Q: The target is a bacterial DUF1585 domain-containing protein, or possibly one domain of it, with this sequence: MDDTELKGVEGLRDYLTQQRKDDFLRQFCKKLLGYALGREVQLSDKPLIDEMIQGLKENQYQVNDAIIRIVTSKQFRYIRGRDLIVQD

The starting design is a 90-residue minibinder: SDEELEEILEKLDEEELEALLELEKKLKDLDPEMQDMAKDYSKMFEKDLKKEGGDDPEALEDFQSDMENMIRNMLNSPVARVARRRRRRS

Computed backbone of the complex, before any changes:
Amino acid sequence: MDDTELKGVEGLRDYLTQQRKDDFLRQFCKKLLGYALGREVQLSDKPLIDEMIQGLKENQYQVNDAIIRIVTSKQFRYIRGRDLIVQD
Amino acid sequence: SDEELEEILEKLDEEELEALLELEKKLKDLDPEMQDMAKDYSKMFEKDLKKEGGDDPEALEDFQSDMENMIRNMLNSPVARVARRRRRRS
């Protein structure tokens, strides 16, 4: 009875799957954010990018979740939405 | 959700909305690049499998199917659709 061997192979496959998916998602999120901001992504954008990746994973990879995170971010509002507070 | 997005889009000024509509156009242009990336990551995954457990064609097919589904969802932006609803109402 070698459940340990089966778990190890299945666990490794799951790990490899998630690692490659995460790498793909990170590249997508970096491109999306760069286009949204009109600049190359910077190291300071990493926390937002991490949130975008996690949000996609939690929301069936629907891009609207990533878009919402971008438009509510301080980076986007600083660059595009200088007058958002004008509404009051 | 579409309602949440609609509420946020209503609060954006014209420059912000144009930036998002431009982003959506760029998303559509990303399709060939995303497909190429998916092929590259599938090859990397296949190599990973061969190193650790040999060929597993079912796992590779599942990975490739997942990548296609992810691309379909990530390139299917609702921004133009929701923005068109906003314009028709005003």

Where do they meet?

A: Mainly along the target's helices. The binder's second and third helices cover a hydrophobic surface that includes the target's Phe24, Phe28, Leu32, Tyr35 and Ile67, bordered by its charged Arg13, Arg20, Lys21 and Lys31. All structures and binding outcomes here are computed, not measured.

Q: What does M37V/S77F do to affinity?

A: It lowers predicted affinity. The binder's Met37 lies against the target's Phe24 and Gln27, while the shorter valine reaches only Phe24. Binder Phe77 settles on the target's Val63 and Ile67, which serine only grazes. Either substitution could be responsible.

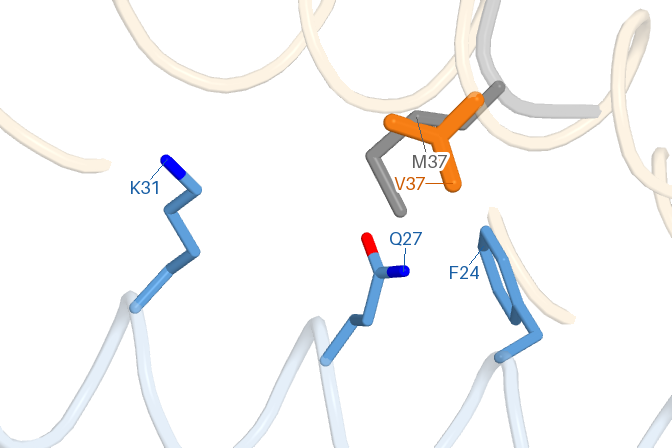
M37V near the target's Phe24, Gln27 and Lys31, with the old side chain gray, the new one orange and target residues blue. Here and below, any dashes link polar atoms that lie close in one sampled model; the text goes by what most predictions agree on, which may be fewer bonds.

Q: Is A19G/L30E/M67A tolerated without loss of affinity?

A: No, predicted affinity falls. Binder positions 30 and 67 lose their hold on the target's Tyr35 and Phe24, respectively, and Gly19 keeps little of alanine's contact with target Arg80. Uncovering two aromatic rings is a plausible cost.

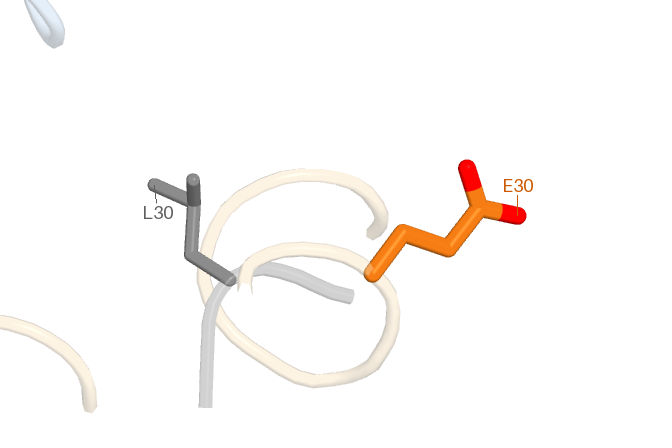
L30E, with the old binder overlaid on the new pose and no target residue close enough to draw.

Q: Is K26R/E52K/I71V better, worse or the same as the best design so far?

A: About the same in the predictions, so the starting design stays. Binder Arg26 and Val71 preserve contacts with the target's Tyr35 and Phe24, as suits conservative substitutions. Binder Lys52 leaves target Leu12 and only brushes Leu16.

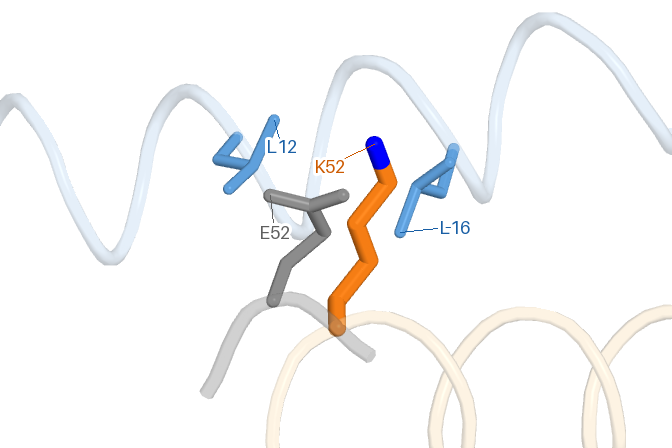
E52K near the target's Leu12 and Leu16.

Q: What does A19G alone do to affinity?

A: Predicted affinity hardly moves, and the candidate is set aside. Binder Ala19 rests on the target's Arg80, whereas glycine merely skims Val71, Phe76 and Arg80. That methyl group seems dispensable.

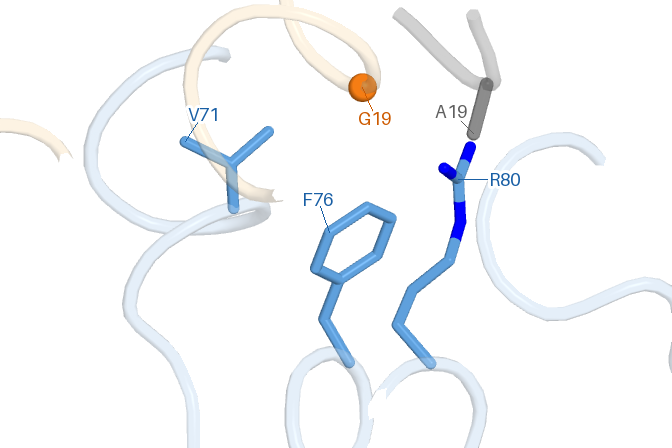
A19G near the target's Val71, Phe76 and Arg80.

Q: Is L23I/F63D tolerated?

A: No, modelled binding weakens. Binder Ile23 keeps the target's Ala36 but trades Leu32 and Tyr35 for Ile67. The binder's Phe63 spans target Thr17, Arg20 and Lys21, while aspartate only grazes Thr17. A ring may suit those long basic side chains better than a short acid does, though the substitutions are not separated.

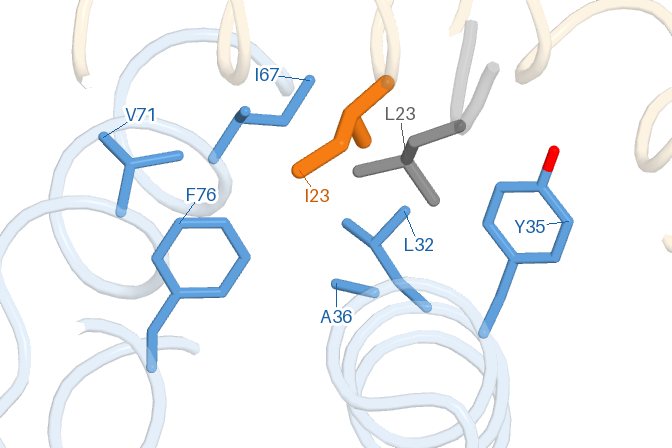
L23I among the target's Leu32, Tyr35, Ala36, Ile67, Val71 and Phe76.

Q: How does L20Q/F63I compare with the best design so far?

A: It is predicted to be worse. Binder Gln20 hydrogen-bonds to the target's backbone at Asn64 and Ile68, but gives up leucine's packing on Val71 and Phe76. Binder Ile63 retains only target Thr17. The new bonds apparently cannot repay the lost packing.

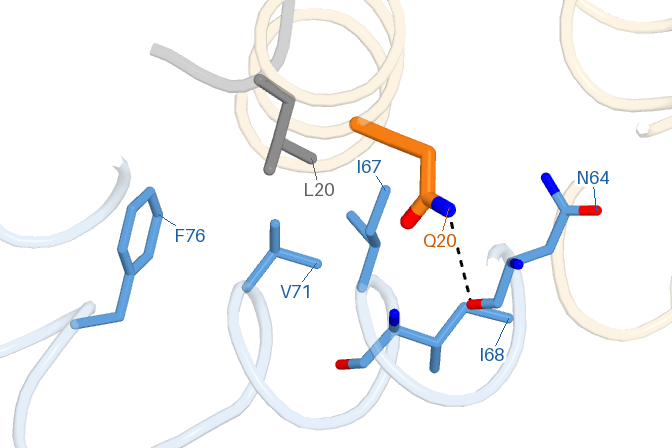
L20Q near the target's Asn64, Ile67, Ile68, Val71 and Phe76.

Q: What does M44L do to affinity?

A: It leaves predicted affinity about level and is not kept. Both side chains lean on the target's Arg20, so either seems greasy enough for its hydrocarbon stem.

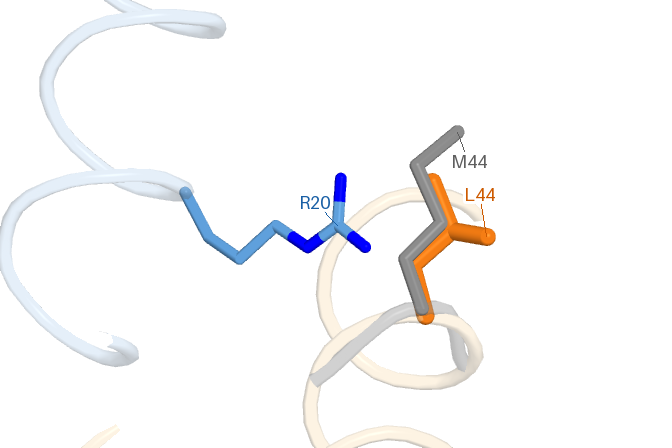
M44L beside the target's Arg20.

Q: Is A19G/G54A tolerated?

A: Yes, and predicted affinity improves, making this the best design so far. Binder Gly19 again loosens its contact with target Arg80, while Ala54, in a loop, lightly touches the target's Val9 and Arg13, where glycine has no steady contact. Since A19G alone is neutral, G54A or the pairing probably matters, though such faint contacts explain little.

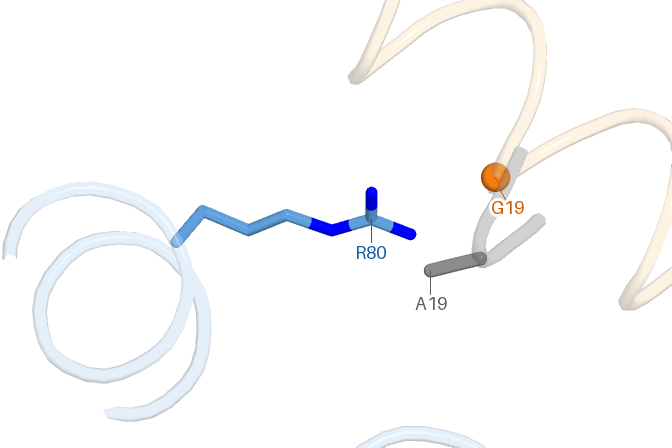
A19G beside the target's Arg80.

Q: Is Y41D/M70F/N73T better, worse or the same on that new background?

A: Worse, by prediction. Binder Tyr41 covers the target's Asp23 and Phe24, whereas aspartate puts a like charge near Asp23. Binder Phe70 keeps target Phe24 and Tyr61 but loses methionine's reach to Lys21 and Leu25, and Thr73 lets go of Tyr61. Repulsion and poorer packing may both contribute.

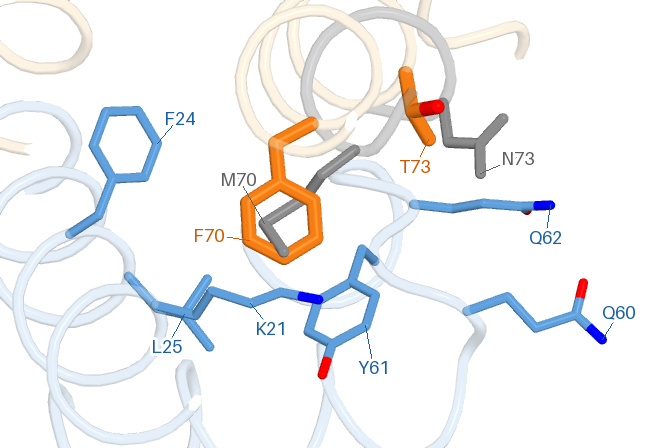
M70F and N73T near the target's Lys21, Phe24, Leu25, Gln60, Tyr61 and Gln62.

Q: What does L23K/M74G do to affinity?

A: It sharply reduces predicted affinity. Binder Leu23 nestles among the target's Leu32, Ala36, Ile67 and Ile70, while lysine scarcely reaches Ala36. Glycine removes binder Met74's packing on target Phe24, Phe28 and Tyr61, and the backbone hydrogen bond to Tyr61 also goes. Vacating two hydrophobic patches at once likely explains the large drop.

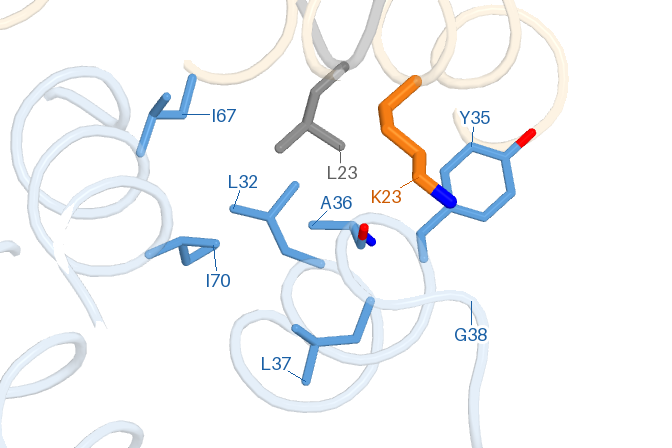
L23K near the target's Leu32, Tyr35, Ala36, Leu37, Gly38, Ile67 and Ile70.

Q: Is L23W/K26V/N73Y tolerated?

A: No, binding is predicted to weaken. Binder Trp23 keeps leucine's partners, Val26 sits more firmly than lysine on target Tyr35, and Tyr73 stays on target Tyr61. Binder Leu27 does lose target Phe28, but the contacts offer no clear explanation.

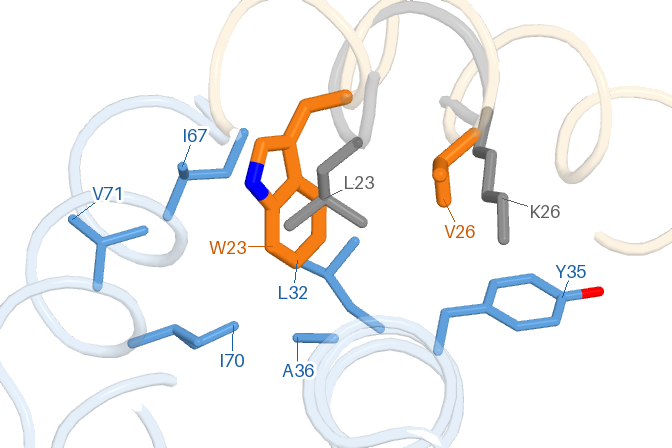
L23W and K26V near the target's Leu32, Tyr35, Ala36, Ile67, Ile70 and Val71.

Q: How does D56N compare with the best design so far?

A: It is predicted to bind about equally and is not kept. Asparagine still lies against the target's Arg13 but cannot form aspartate's salt bridge, suggesting this charge pair adds little.

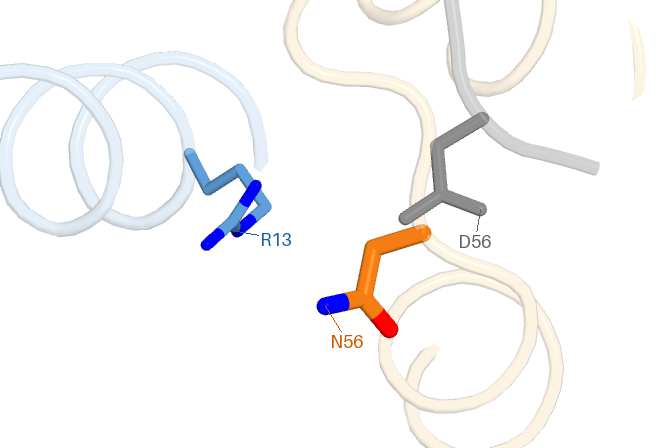
D56N beside the target's Arg13.

Q: What does L5D/S77L/S90Q do to affinity?

A: It raises predicted affinity, and all three substitutions carry forward. Binder Leu77 packs against the target's Val63, Asn64 and Ile67, where serine makes only glancing contact. Binder position 5 stays marginal near target Asn64, and position 90 has no steady partner. Leu77 is the likeliest contributor, but it is not isolated, and Phe77 reaches this patch in the weaker M37V/S77F candidate.

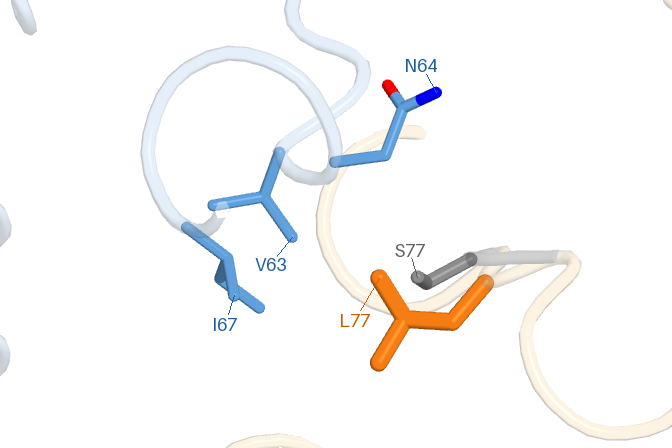
S77L near the target's Val63, Asn64 and Ile67.

Q: Is D66M tolerated?

A: Yes, predicted affinity even rises, and this becomes the best design so far. Binder Asp66 forms a salt bridge with the target's Lys21, whereas methionine lies across Lys21, Phe24 and Tyr61. Extending the hydrophobic cover appears to be worth more than the charge pair.

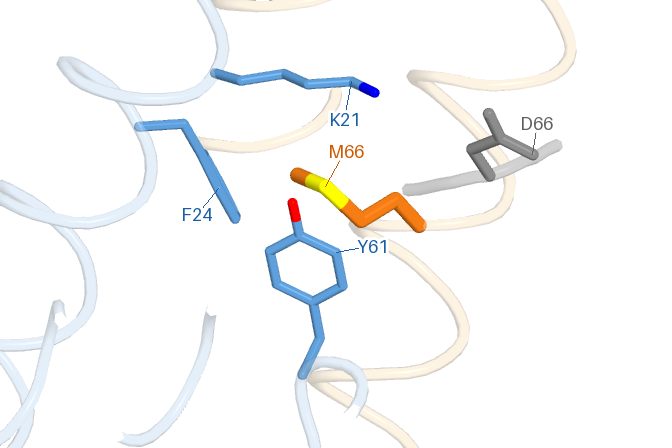
D66M near the target's Lys21, Phe24 and Tyr61, with the old binder overlaid on the new pose.

Q: Is E16T/L30E/F45L better, worse or the same?

A: The predictions make it worse. Binder Thr16 replaces a salt bridge to target Arg77 with a hydrogen bond and shifts from target Thr72 to Phe76. Binder Glu30 keeps the target's Tyr35 but loses Leu32, while Leu45 retains phenylalanine's contacts with target Thr17 and Arg20. The changes at 16 and 30 seem the likelier causes.

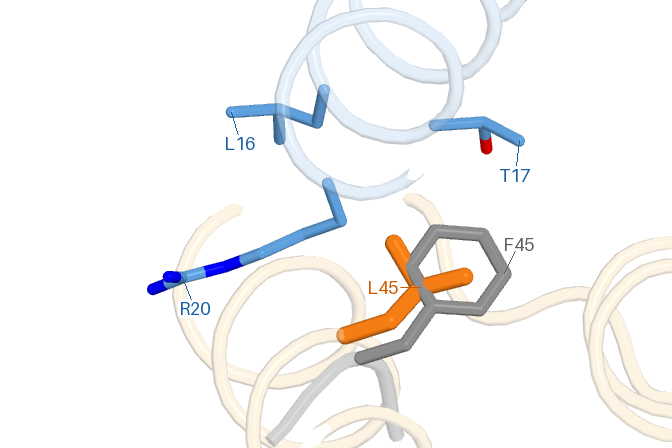
F45L near the target's Leu16, Thr17 and Arg20.

Q: What does L30V do to affinity?

A: It reduces predicted affinity. Binder Leu30 bridges the target's Leu32 and Tyr35, while valine only brushes Tyr35. Together with the two weaker L30E candidates, this suggests the position needs both reach and hydrophobicity.

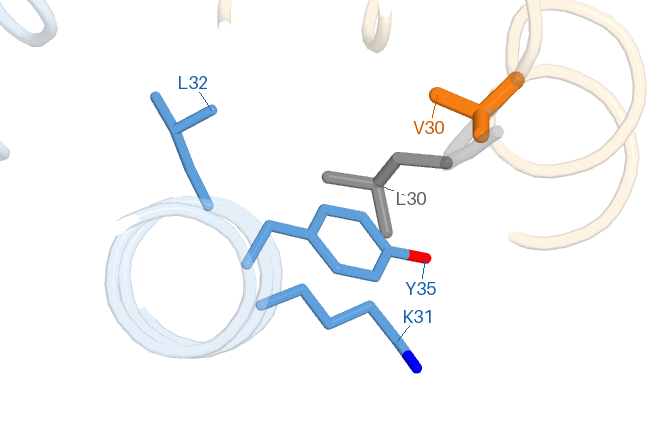
L30V near the target's Lys31, Leu32 and Tyr35.

Q: Which design is best overall?

A: The one carrying L5D/A19G/G54A/D66M/S77L/S90Q. It is predicted to bind far better than the start, with a confidently modelled interface, and this is its sequence: SDEEDEEILEKLDEEELEGLLELEKKLKDLDPEMQDMAKDYSKMFEKDLKKEGADDPEALEDFQSMMENMIRNMLNLPVARVARRRRRRQ

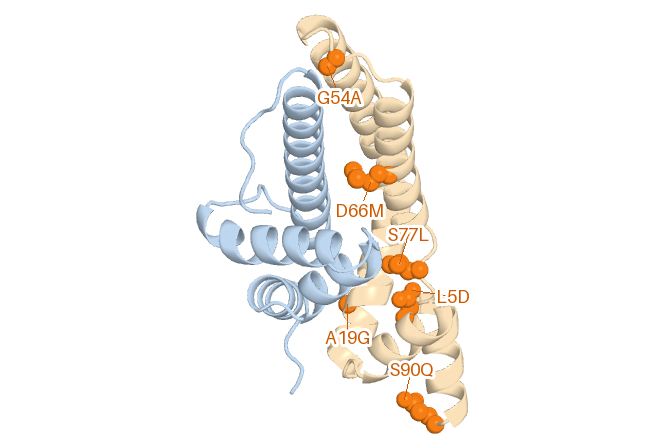
The final complex, with the target pale blue, the binder pale orange and side chains that differ from the start as orange spheres.

Q: What does this target want from a binder?

A: The predictions favor broad hydrophobic cover. Single substitutions support methionine at binder position 66, over the target's Lys21, Phe24 and Tyr61, and leucine at 30, against its Leu32 and Tyr35. Combined substitutions point, less firmly, to the binder's Met37, Met67, Met70 and Met74 around target Phe24 and Phe28, its aromatic Tyr41 and Phe63, and its leucines at 20, 23 and 77. A small alanine may help at binder position 54.

Binder positions 19, 44 and 56 accept the substitutions tried, and the salt bridges tested singly appear expendable. The predictions argue against shortening or charging the central hydrophobic side chains, placing an acid beside the target's Asp23, or assuming that a bulkier ring will fit better.